Biochemist: The target is the protein component of ribonuclease P from a Gammaproteobacteria bacterium: MPLQEKFLIPSSQGFDPVYRKPDLRFNSGNFRILARQNEVDLPRLGVSIKKRDYKLAVERNRLKRRIKNSFRVNLNRLPGYDFVVMVNAGERLTNKNKLDALWEGCRKKIL

The starting minibinder has 89 residues: HNEDDEEVVKAARRKVRNARFLIRKQAASGDPKEIVELVKKLRKLLPKVRDYKEAKEAYDELKKDLGGNPEIRKILKKIQKVLDKIEAQ

Where do they meet?

Structural biologist: The binder's first helix, helped by its second, lies against target residues Q37, D41, the stretch from L75 to Y81, and the C-terminal I110 and L111. The site mixes charged side chains, exposed backbone and a nonpolar patch. All structures and binding effects discussed here are computed, not measured.

Biochemist: What does Q26M do?

Structural biologist: It ranks lower than the start. Binder Q26, in the first helix, hydrogen-bonds to the backbone of target N76. The methionine side chain cannot donate that bond, which may be why this design has no reliable placement on the target.

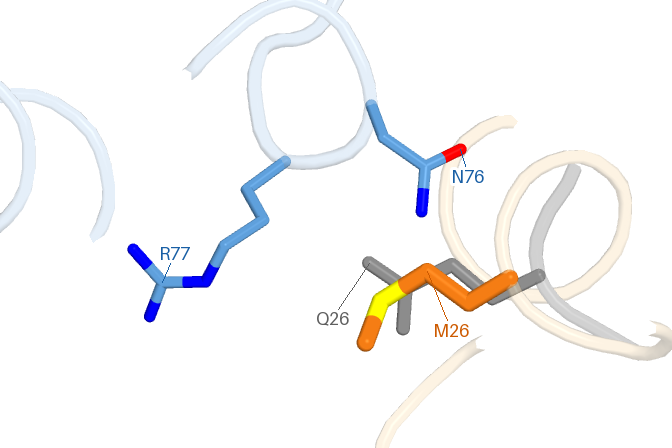
Q26M beside target N76 and R77, with the old side chain gray, the new one orange and target residues blue. Only one of the repeated predictions is pictured each time, with dashes for its possible hydrogen bonds; the text goes by what most predictions agree on, which may be fewer bonds.

Biochemist: And K25E+E34D?

Structural biologist: That is a predicted loss, so the starting design stays. Binder K25 hydrogen-bonds to the backbone of target L75 and L78, while E34, in the second helix, forms a salt bridge with target R77. Glutamate cannot donate to backbone carbonyls, and aspartate shortens the reach toward the arginine. Either could hurt, but the new arrangement is uncertain.

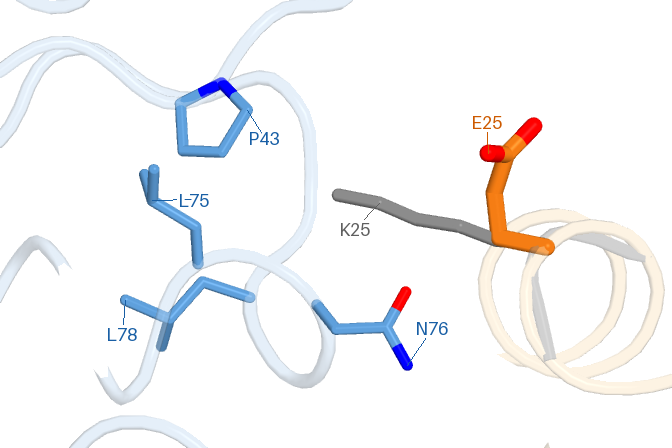
K25E overlaid on the earlier design's pose, with target P43, L75, N76 and L78.

Biochemist: How does N18A fare?

Structural biologist: Predicted affinity rises sharply, making this the incumbent, the design that subsequent substitutions build on and are compared with. Binder N18, in the first helix, touches and hydrogen-bonds to target Y81 and I110, the latter through its backbone. Alanine gives that up and rests against target P79, while binder R14 and R17 gain contact with target Q37. I infer that the smaller side chain lets the helix settle better, without burying a polar amide.

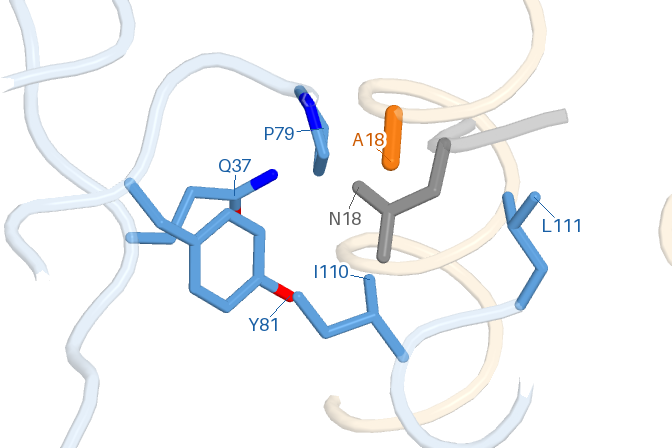
N18A among target Q37, P79, Y81, I110 and L111.

Biochemist: What about R17Y+L22V+Q26E+E34W?

Structural biologist: It ranks far below the incumbent. Binder R17 forms salt bridges with target E39 and D41, and binder L22 nestles among target R77, L78, P79 and L111. Tyrosine removes the charge and valine shortens the hydrophobic side chain. The binder also loses its donor to target N76 and its acid facing R77. No dependable complex emerges, and the blame cannot be divided.

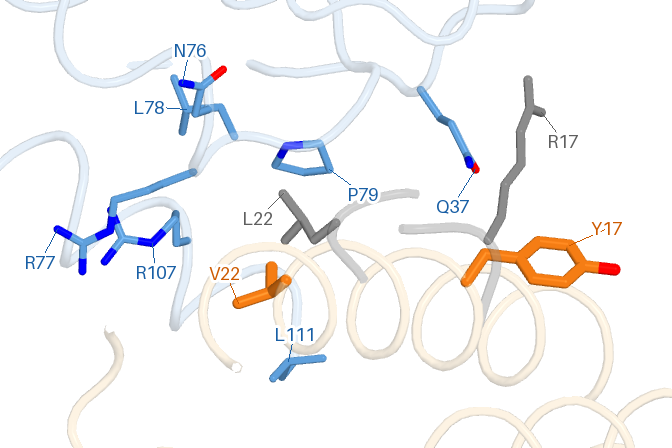
R17Y+L22V near target Q37, R77, L78, P79 and L111.

Biochemist: What happens with Q26E+E34K?

Structural biologist: Predicted affinity falls steeply. Glutamate lacks the amide that binder Q26 offers the backbone of target N76, and lysine puts a positive charge where binder E34 pairs with target R77. Lost bonding and repulsion are plausible causes, though the new geometry is unresolved.

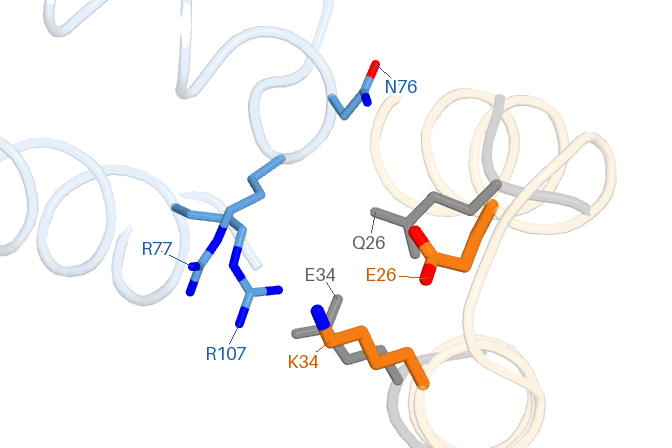
Q26E+E34K with target N76, R77 and R107.

Biochemist: And R14K+F21M?

Structural biologist: A large predicted loss. Lysine keeps the contacts of binder R14, including the salt bridge to target D23. Binder F21 lies against target D41, P43 and P79; methionine misses P43, and binder A18 also loses touch with P79. That points toward a poorer fit around position 21, although neither substitution is tested alone.

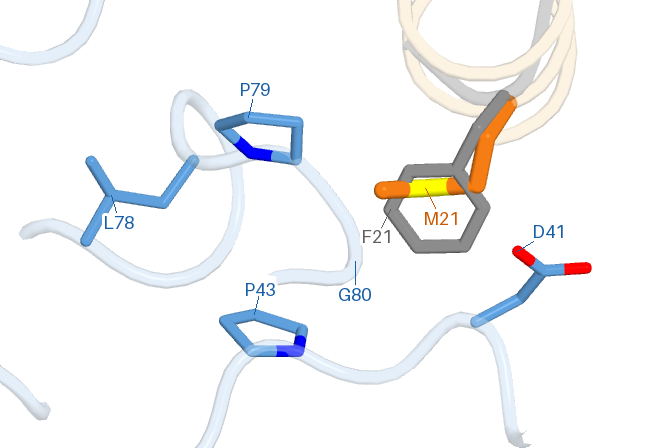
F21M beside target D41, P43 and P79.

Biochemist: How does E34Q compare?

Structural biologist: It underperforms in silico. Glutamine is about the size of glutamate but neutral, and the salt bridge to target R77 disappears with no lasting contact in its place. The charge itself therefore seems useful on this part of the second helix.

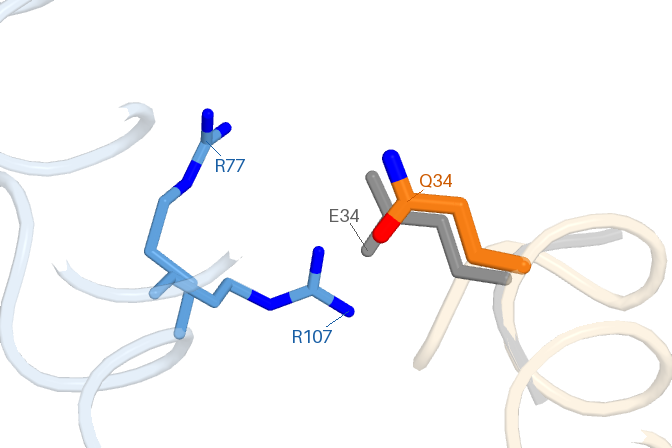
E34Q with target R77 and R107.

Biochemist: What does A18G do?

Structural biologist: It ranks far lower. Glycine removes the methyl group that meets target P79, and the binder no longer finds a convincing position. Glycine also tends to destabilize helices, so both packing and helix stability may suffer. Position 18 appears to need a side chain, but a small one.

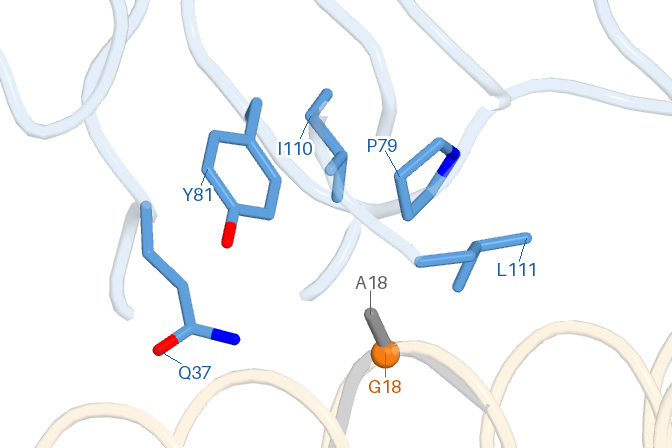
A18G among target Q37, P79, Y81, I110 and L111.

Biochemist: Where does F21M+L22V+E34S+K41Q land?

Structural biologist: It brings a large predicted loss. In the first helix, binder F21 and L22 both meet target P79, and their replacements remove an aromatic ring and trim a nonpolar side chain. In the second, serine cannot form the salt bridge with target R77, and glutamine replaces binder K41, which leans on target L111. Weakening several contacts together could explain the result, but the modelled complex is too uncertain to show which matters most.

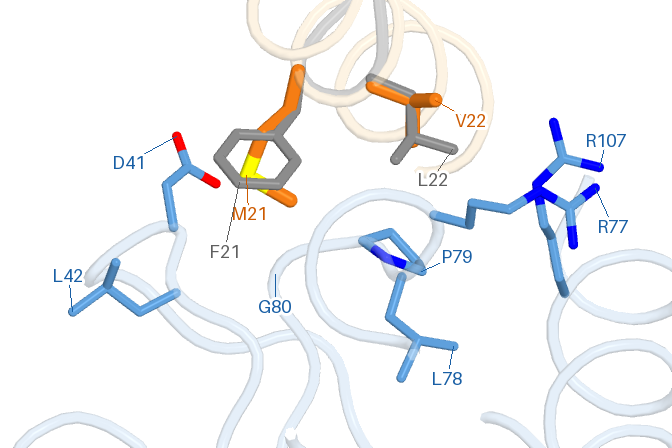
F21M+L22V overlaid on the earlier design's pose, near target D41, R77, L78, P79 and G80.

Biochemist: What about A18F+L22W+K25Y+L38E?

Structural biologist: This underperforms by a wide margin in silico. Bulky aromatics replace binder A18, L22 and K25, which fit against the target stretch from L75 to P79. Binder L38, which only grazes target R107 and L111, becomes charged. Crowding and the loss of lysine's backbone bonds are reasonable guesses, but there is no trustworthy structure to check them against.

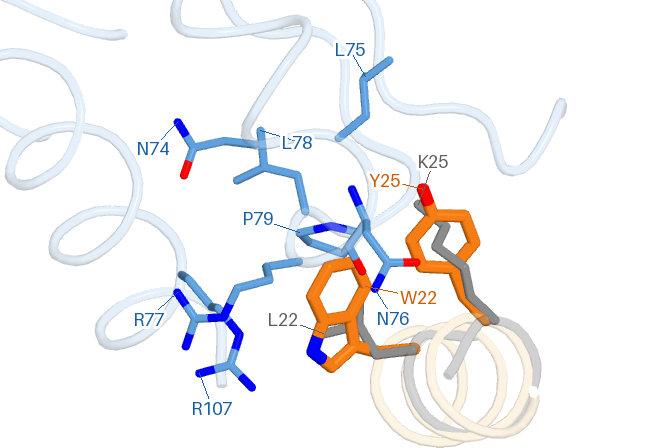
L22W+K25Y overlaid on the earlier design's pose, with target L75, N76, R77, L78 and P79.

Biochemist: How does F21K do?

Structural biologist: Predicted affinity falls a long way. The ring that covers target D41, P43 and P79 gives way to a flexible, positively charged chain, and the binder's placement becomes doubtful. One might expect lysine to pair with target D41, but binder R17 already does so in the incumbent. Perhaps another positive charge is unwelcome so near that arginine and the target's nonpolar prolines.

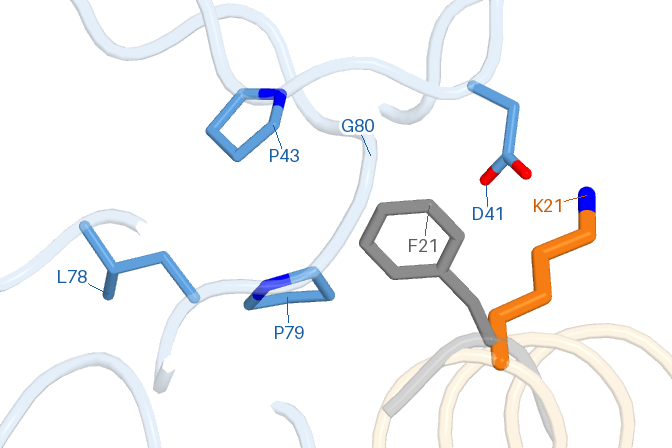
F21K beside target D41, P43, L78, P79 and G80.

Biochemist: And A19Q+F21Q?

Structural biologist: The pair ranks far lower than the incumbent, which still carries only N18A. Binder A19 just brushes target L111, and glutamine needs considerably more room there. At position 21, a neutral amide replaces the ring lying against target D41, P43 and P79. With no clear binding arrangement and two substitutions at once, this design cannot say which is responsible.

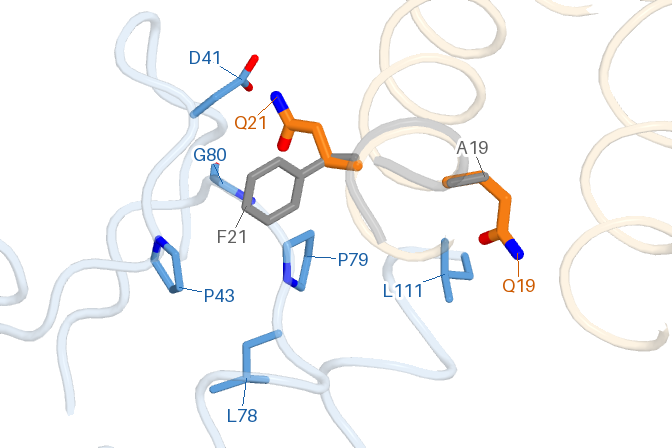
A19Q+F21Q overlaid on the earlier design's pose, with target D41, P43, P79, G80 and L111.

Biochemist: What comes of R14W+R17Y?

Structural biologist: A steep fall in predicted affinity. Binder R14 forms a salt bridge with target D23, while binder R17 pairs with target E39 and D41 and hydrogen-bonds to the backbone of N38. Both also lie against target Q37. Aromatics offer bulk but no positive charge, so they probably suit this acidic edge of the site poorly. Their own contacts cannot be placed reliably, and the two effects are not separated.

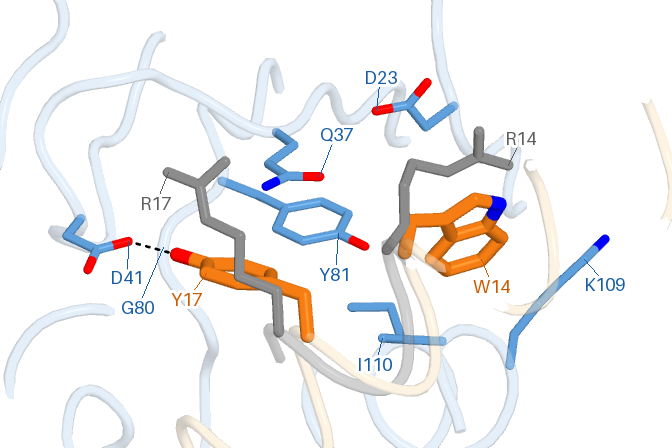
R14W+R17Y near target D23, Q37, D41 and Y81.

Biochemist: How about V8A+F21Q+V39A+I75V?

Structural biologist: It outperforms the incumbent in silico and takes its place, so all four substitutions carry forward with N18A. Binder Q21 gives up the ring's contacts with target P43 and P79, but stays against D41 and hydrogen-bonds to it and to the backbone of target G80. Binder positions 8, 39 and 75, in the first, second and fourth helices, make no persistent target contact before or after.

The new hydrogen bonds are an attractive explanation, though the other substitutions could act through the binder's own fold, so F21Q cannot take the credit alone. An aromatic ring is evidently not essential here. The result also casts suspicion on A19Q in the earlier pair, although the backgrounds differ.

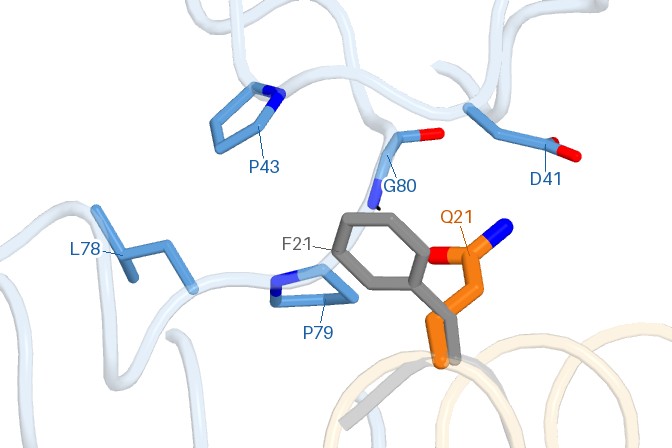
F21Q beside target D41, P43, L78, P79 and G80.

Biochemist: What does A11I do?

Structural biologist: Predicted affinity is essentially unchanged, and the incumbent keeps its alanine. Neither side chain at this position in the first helix holds a contact with the target, so the added nonpolar bulk seems to have nothing to engage.

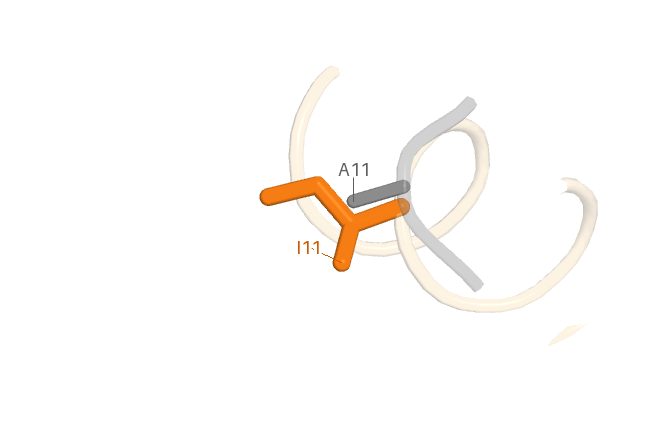
A11I on the binder, with no target residue close enough to be drawn.

Biochemist: And Q26N+K40E?

Structural biologist: That is a predicted gain, and it becomes the incumbent. Asparagine is shorter than glutamine but keeps the amide and its hydrogen bond to the backbone of target N76. Binder position 40, in the second helix, reverses its charge with no lasting target contact in either form. Elsewhere, binder K15 trades packing against target I110 for a hydrogen bond to its backbone, and binder E34 loses a salt bridge with target R107. These mixed changes do not clearly explain the gain, and neither substitution is isolated.

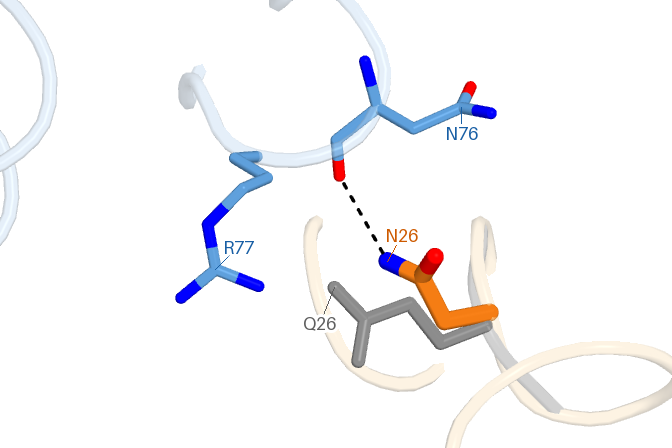
Q26N beside target N76 and R77.

Biochemist: Which design is best overall?

Structural biologist: That last one, which carries V8A+N18A+F21Q+Q26N+V39A+K40E+I75V. It ranks far higher than the start, and its interface is predicted with confidence. Its sequence is: HNEDDEEAVKAARRKVRAARQLIRKNAASGDPKEIVELAEKLRKLLPKVRDYKEAKEAYDELKKDLGGNPEIRKVLKKIQKVLDKIEAQ

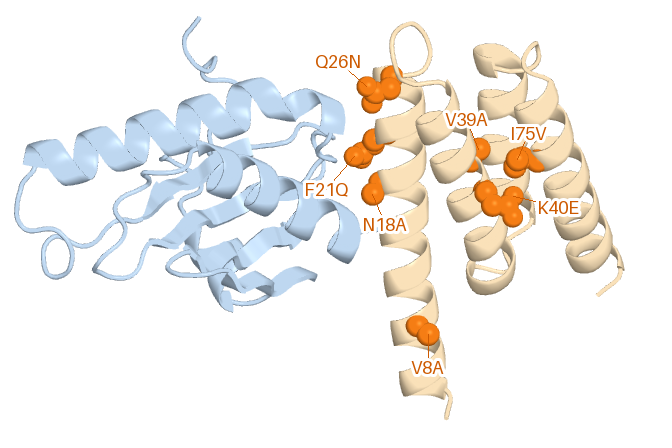
The whole final complex, with the target pale blue, the binder pale orange and the side chains that differ from the start as orange spheres.

Biochemist: So what does this target want from a binder?

Structural biologist: The predictions favor a helix with a compact nonpolar center and polar contacts around it. At the center, binder A18 meets target P79, and binder L22 fits among target R77, L78, P79 and L111. Alanine at 18 is the clearest single lesson, ranking far above both asparagine and glycine. To one side, binder R14 and R17 face the target acids D23, E39 and D41. Position 21 accommodates phenylalanine or, in the best design, a glutamine bonded to target D41 and G80.

The favored designs also offer donors to exposed target backbone: binder K15 at the target's C-terminus, K25 at target L75 and L78, and an amide at 26 for target N76. From the second helix, glutamate at 34 pairs with target R77, while binder L38 and K41 rest on target L111.

The predictions disfavor glycine at 18, lysine at 21, methionine at 26 and loss of the charge at 34. Aromatics in place of the arginines or at 18, 22 and 25, valine at 22 and glutamine at 19 also look best avoided, though that evidence comes only from combined substitutions.